# Replacements in a minibinder against an SFV1 structural protein

The starting design is a 92-residue minibinder that rests its second and third helices against a viral structural protein from Alphalipothrixvirus SFV1.

Target sequence: MSLSNYTIYLLKKYLDVEVKGNAINIYNFKRLSVEDLNGYVVITAFFEWGLIRKHYEKLIFIISNQNVTLDIHGMTLRFKGSVNIYSYGDYVTFVIYVYE

Starting design: MKKIRSLMKQAGVKPSDIRKFFRAINFALMKAKEIKAEKDPKKRKELQKELRNMLEDAVIYLGITMSGNPELAAEAMAEQKKFKKEVMKSVN

Folding the sequences together gives this model.
């Protein structure tokens, strides 16, 4: 099962997003930060976009077992599932399965 | 917008720079859609300012990427200014 329509709407509101099934490509990717914090993992993806004037955005995933907390522009979404992350230079792919 | 793509190709703009331009235009059109759905006048005004800036930056970007072909650059910038005016009117 894939991310909710509301979550996809929020992603598209703040980021340049292309959805292909359970894979979500997000462009203007700059870097990824991964922290292992005693029983949970915090993954932060940083983005910088704009042709002239630059804008900055980040996504934060907090993962403990199958419990995922996703922060988009300060809005928190929670689901049970898995997140796999692949970076390709200027874009990042999130492959996300939602269990419930 | 197909005219702008043709002018950029004629001017020898790198495919990656053309793609960057049109991805930015697509993102701007998604912002325009958001503005049309926004009910709060204060938030709507902020979004309109952001959209105007994105479309202005697209004009500047054409000038920069097409600077080696001033006649083609001027034509593309004029088309983008026309497009910007149309988009801003549609979300007014």
């Amino acid at each position: 099962m894939s991310l909710s329509n509301y979550t996809i709407y929020l992603l598209k509101k703040y980021l340049d997003v292309e959805v292909k099934g359970n894979a979500i490509n997000i462009y203007n990717f700059k870097r990824l930060s991964v922290e292992d914090l005693n029983g949970y993992v915090v993954i932060t993806a940083f983005f910088e976009w704009g042709l002239i004037r630059k804008h900055y955005e980040k996504l934060i995933f907090i993962i403990s077992n199958q419990n995922v907390t996703l922060d988009i522009h300060g809005m928190t979404l929670r689901f049970k599932g898995s997140v796999n992350i692949y970076s390709y230079g200027d874009y990042v792919t999130f492959v996300i399965y939602v269990y419930e | 917008m197909k005219k702008i793509r043709s002018l950029m190709k004629q001017a020898g703009v790198k495919p990656s720079d053309i793609r960057k331009f049109f991805r930015a235009i697509n993102f701007a059109l998604m912002k325009a859609k958001e503005i049309k759905a926004e009910k709060d006048p204060k938030k709507r005004k902020e979004l309109q300012k952001e959209l105007r800036n994105m479309l202005e930056d697209a004009v500047i970007y054409l000038g920069i990427t097409m600077s080696g072909n001033p006649e083609l650059a001027a034509e593309a910038m004029a088309e983008q200014k026309k497009f910007k005016k149309e988009v801003m009117k549609s979300v007014n």

Helix 2 lies along the target's K13 to D16 stretch and also reaches Y27, W49 and L51. Helix 3 meets target W49 and the loop carrying L51, I52 and R53. All structures and binding effects described here come from computation rather than measurement. Each variant is compared with the parent sequence, meaning the best design up to that point.

## R23E+K31G

Binder R23 forms a salt bridge with target D16 and leans on Y27, while K31, also in helix 2, only grazes target K13. With both replaced, predicted affinity decreases sharply. The variant has no reliable modelled placement, so its contacts are unknown. Glutamate may be repelled by D16 and glycine may loosen the helix, but the two effects cannot be separated.

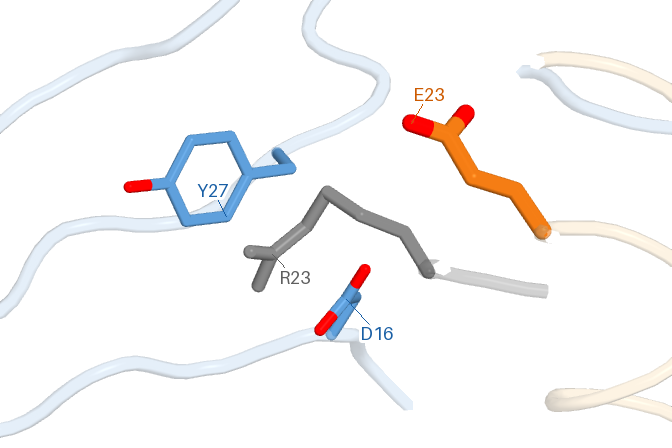
R23E beside target D16 and Y27, with the old side chain in gray, the new one in orange and target residues in blue. In every panel, a dashed line is a polar contact in that particular model; a bond that most other predictions lack is treated as absent in the text.

## N53E

In helix 3, binder N53 lies against target R53 and hydrogen-bonds to it, including through the backbone. Computed binding goes up with glutamate here, and N53E enters the parent sequence. E53 keeps the packing and the backbone hydrogen bond and adds a salt bridge. Pairing a negative charge with the arginine probably accounts for the gain.

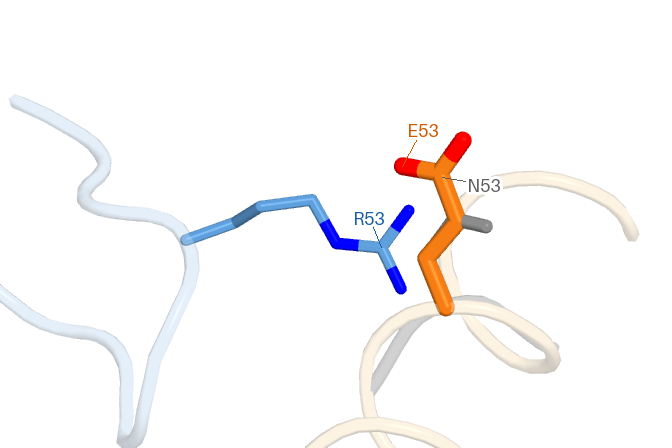
Binder N53E with target R53.

## F27Q

The ring of binder F27, in helix 2, sits against target L15, D16 and W49. The glutamine variant is predicted to bind much more weakly and is dropped. Q27 reaches only W49, and binder M54 loses its own contact with that tryptophan. A flexible polar side chain seems a poor substitute for a broad ring on this largely nonpolar patch.

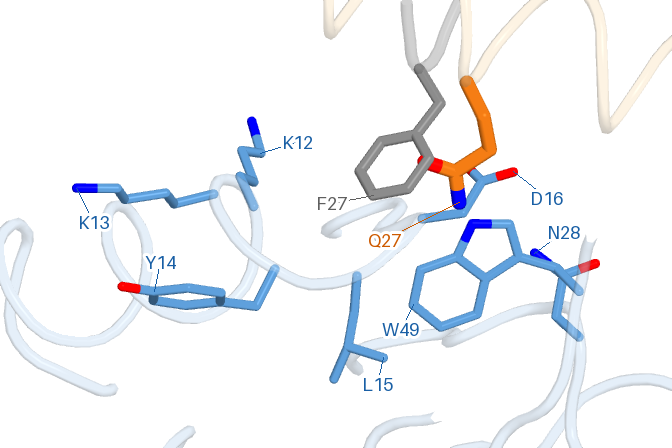
F27Q among target K12 to D16, N28 and W49.

## E53T

Threonine replaces binder E53, which holds target R53 through packing, a salt bridge and a backbone hydrogen bond. Predicted affinity decreases, so glutamate stays. T53 retains only the packing, while binder E56 loses its salt bridge to R53 and D57 its packing there. The short, neutral side chain appears to unsettle the whole acidic cluster around the arginine.

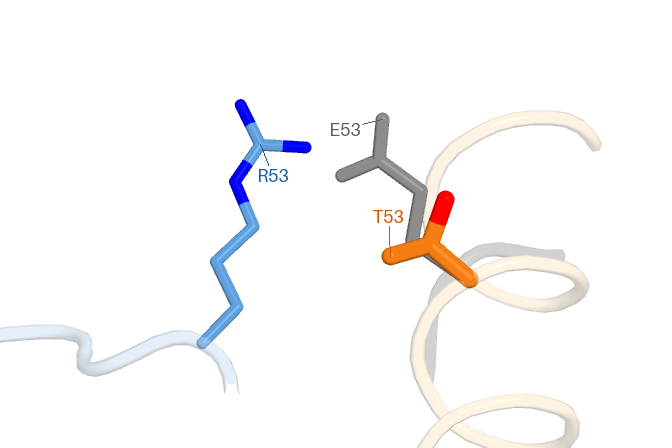
Binder E53T with target R53.

## D57Y

Binder D57, in helix 3, touches target I52 and R53, forming a salt bridge with the arginine and a hydrogen bond to its backbone. Tyrosine is strongly disfavored by the calculation and is not kept. No dependable bound arrangement emerges. A bulky neutral ring probably cannot reproduce the aspartate's close polar interactions.

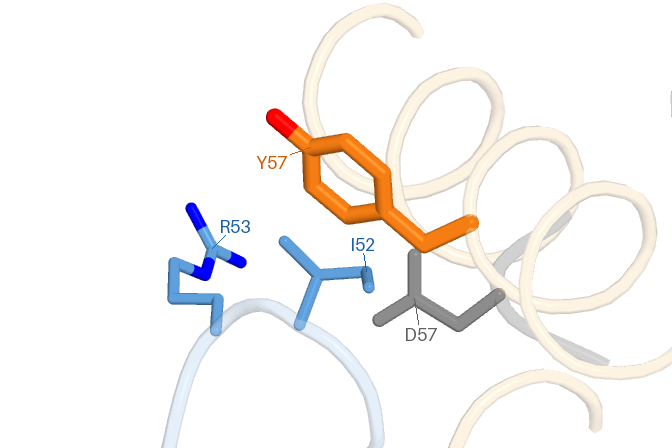
D57Y next to target I52 and R53.

## K43E+I60E

Both replacements fall in helix 3, where binder K43 has no lasting target contact and I60 rests on target I52. The variant is predicted to bind more tightly, and both are carried forward. E43 forms a salt bridge with target K13, and E60 still lies against I52. The new charge pair is a plausible cause, although neither replacement is tested alone.

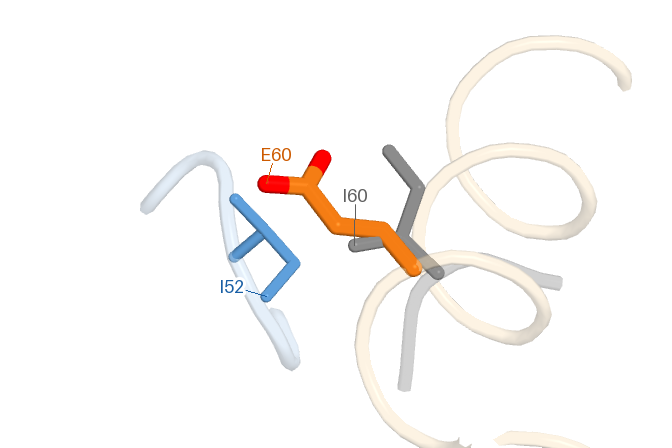
I60E next to target I52.

## E53Q

Glutamine preserves the shape of binder E53 but removes the charge that pairs with target R53. Computed binding goes down, and the parent sequence keeps E53. Q53 still touches and hydrogen-bonds to the arginine, but the salt bridge and backbone hydrogen bond disappear. As with threonine, binder E56 loses its salt bridge and D57 its packing against R53, which points to charge as the important property.

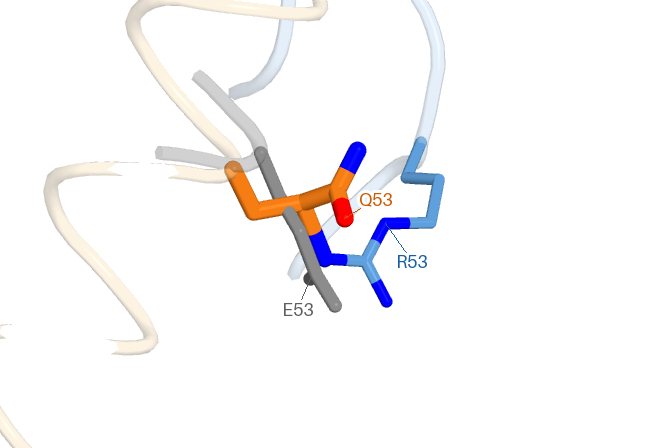
Binder E53Q with target R53.

## A58G

Binder A58, in helix 3, makes only glancing contact with target L51. Glycine is disfavored by the calculation and is left out. G58 brushes L51 much as before, while binder E38 gains a salt bridge to target K13 and E43 a hydrogen bond to target Y14. These contacts do not explain the decline; glycine's low helix propensity might.

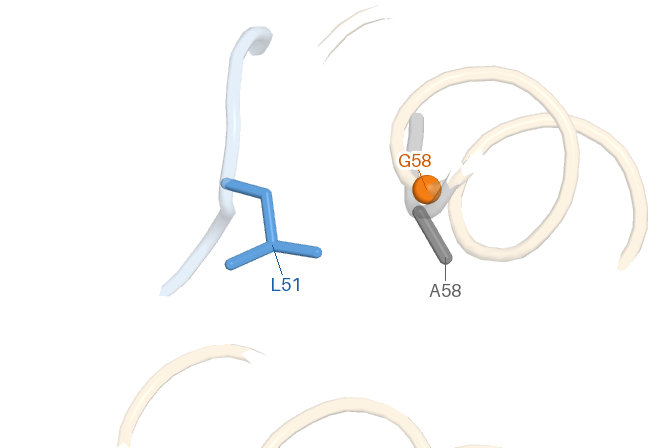
A58G near target L51.

## E34M

In the parent sequence, binder E34 of helix 2 lies against target K13. Predicted affinity increases with methionine, which is carried forward. M34 spans target Y9, K12 and K13, and binder M30 now reaches K12. A flexible nonpolar side chain likely suits the surface formed by the tyrosine ring and the hydrocarbon stems of the lysines.

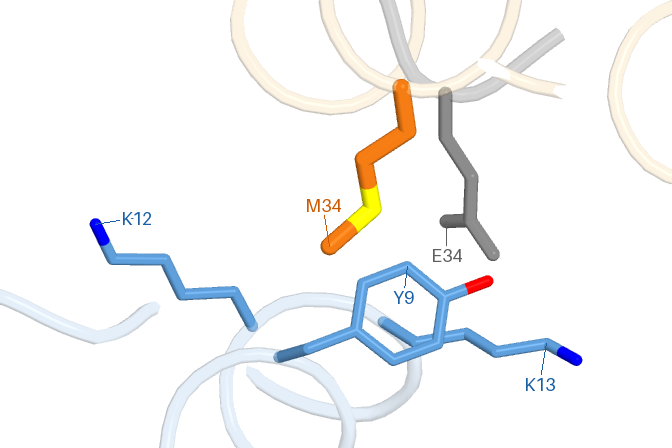
E34M with target Y9, K12 and K13.

## L47K+M54F

In helix 3, binder L47 skims target K13 and M54 rests on target W49. Computed binding goes down steeply for the pair, and neither is kept. K47 puts a positive charge close to K13, while F54 touches both W49 and L51. Binder F21 gains contact with L51 and K31 with W49, but M30 leaves K12 and E50 leaves W49. Charge repulsion, a shift forced by the larger ring, or both could be responsible.

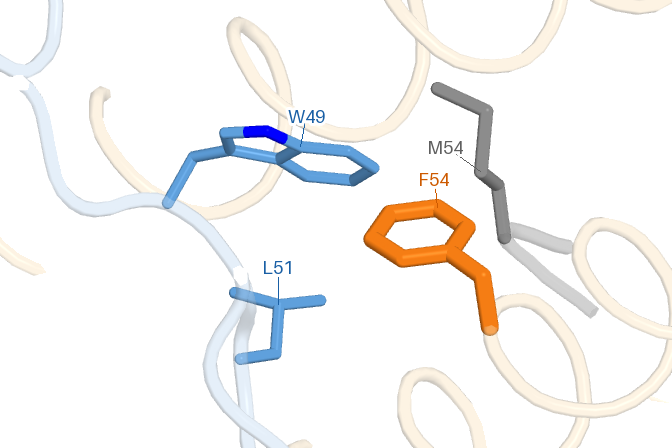
M54F with target W49 and L51.

## F27L+L47G

Binder F27 covers target L15, D16 and W49, whereas L47 has only marginal contact with target K13. This variant is predicted to bind far more weakly, leaving the parent sequence unchanged. L27 keeps D16 and W49 but misses L15, G47 has no persistent contact, and binder E50 comes away from W49. The loss of L15 echoes F27Q, though a glycine in helix 3 may also contribute.

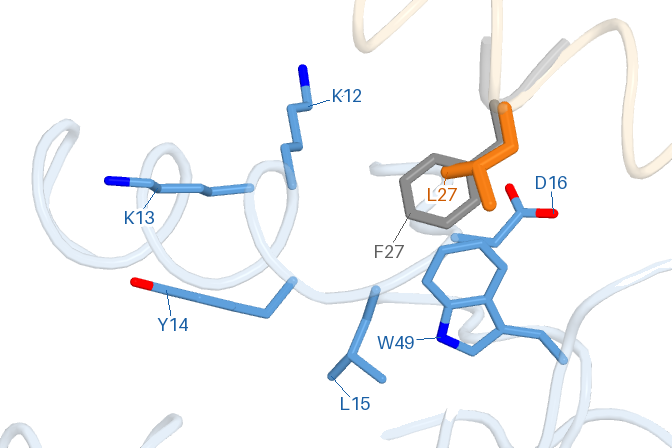
F27L among target K12 to D16 and W49.

## E53D+E56Y

Binder E53 and E56 each form a salt bridge with target R53. Predicted affinity stays about level when they are replaced together, and the variant is not adopted. D53 preserves the salt bridge, packing and backbone hydrogen bond, while Y56 hardly reaches the arginine. Binder D57 loses its packing against R53, as does E50 against W49. This suggests that either acid can serve at binder position 53 and that the charge at 56 is less important.

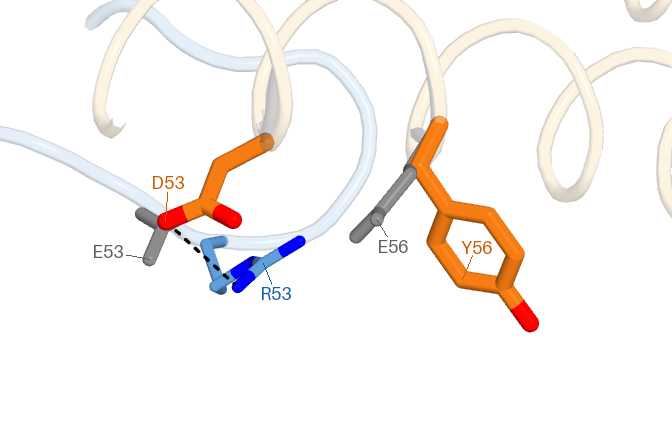
Binder E53D+E56Y around target R53.

## I18T+Y61L

Binder I18, in helix 2, has no regular contact with the target, while Y61, in helix 3, lies over target L51 and I52. Computed binding is essentially unchanged, and the parent sequence stands. T18 remains off the interface, and L61 covers the same residues as the tyrosine, so a ring may be unnecessary there. Binder F27 and E43 gain contacts with target Y14, and E38 a salt bridge with K13, without net benefit.

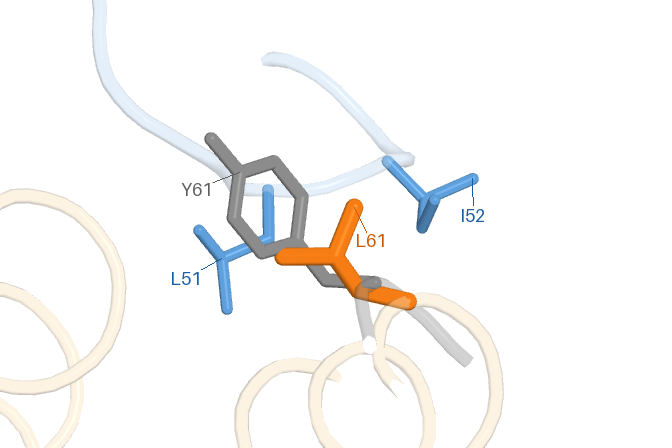
Y61L with target L51 and I52.

## A24S

The small side chain of binder A24, in helix 2, sits against target L51. The calculation shows no clear preference for serine, so alanine remains. S24 makes the same contact, probably because it is small enough to fit the same space.

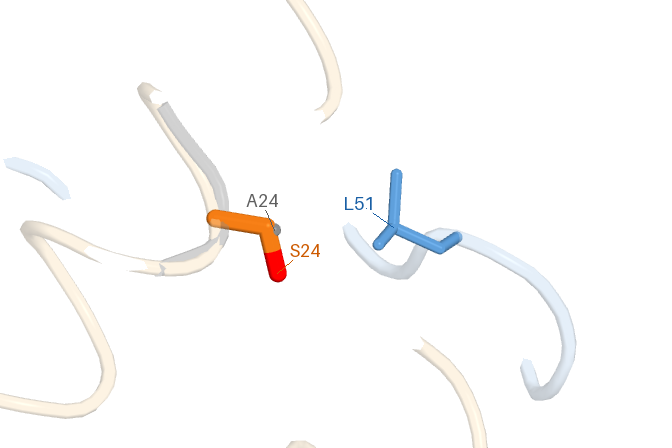
A24S beside target L51.

## M30Q

Binder M30, in helix 2, leans on target K12. The glutamine variant is predicted to bind about as tightly and is not carried forward. Q30 keeps that contact and adds hydrogen bonds to the backbone of target K12 and L15. The cost of taking the amide out of water may offset those bonds.

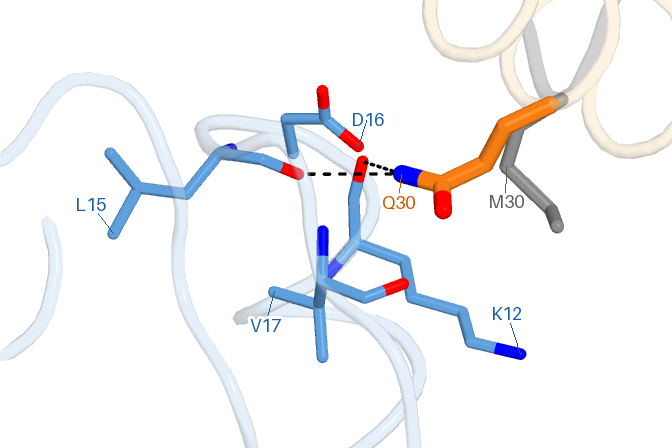
M30Q with target K12, L15, D16 and V17.

## K20D

Binder K20, in helix 2, touches target L51 and lies near the like charge of target K54. Predicted affinity hardly moves with aspartate, and lysine is retained. D20 only grazes L51, while binder R19 gains a salt bridge with target D90. Better electrostatics and reduced packing may roughly cancel.

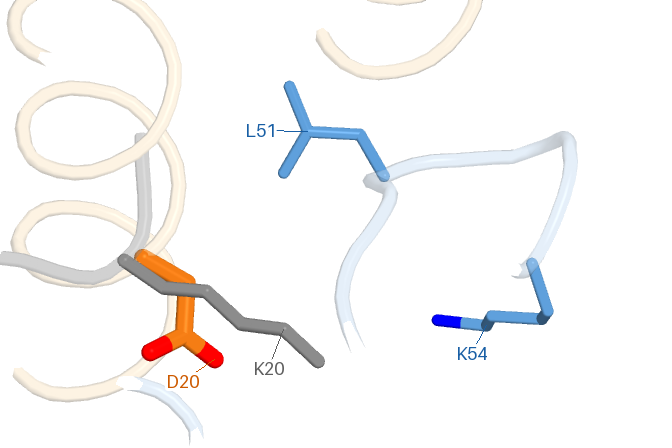
K20D near target L51 and K54.

## The final design: E34M+K43E+N53E+I60E

The best design overall carries these four replacements and is predicted to bind much more tightly than the starting design.

Final sequence: MKKIRSLMKQAGVKPSDIRKFFRAINFALMKAKMIKAEKDPKERKELQKELREMLEDAVEYLGITMSGNPELAAEAMAEQKKFKKEVMKSVN

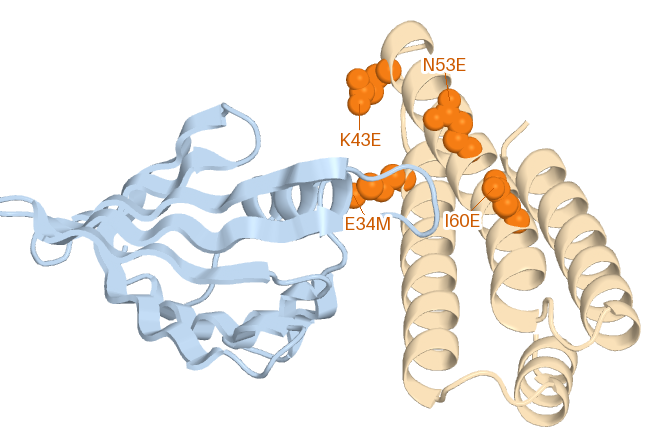
The whole final complex, with the target in pale blue, the binder in pale orange and the side chains that differ from the start as orange spheres.

## What the predictions favor against this target

The predictions favor acidic side chains around target R53. Binder position 57 is best left as aspartate, and position 53 prefers a negative charge to any neutral residue tried. Glutamates at 43, facing target K13, and at 60, over target I52, are favored as a pair.

Nonpolar contact appears to carry much of the rest: phenylalanine at binder position 27 against target L15 and W49, and methionine at 34 across target Y9, K12 and K13. Binder R23, paired with target D16, and M54, on target W49, are sensible to keep, though each is replaced only alongside another residue. Binder positions 18, 20, 24, 30, 56 and 61 tolerate the replacements tried, with no predicted gain.

The calculations argue against removing the ring at binder position 27, neutralizing 53, putting a bulky neutral residue at 57 or introducing glycine into the interface helices. Placing like charges next to target D16 or K13 also looks unfavorable, although that evidence comes only from paired replacements.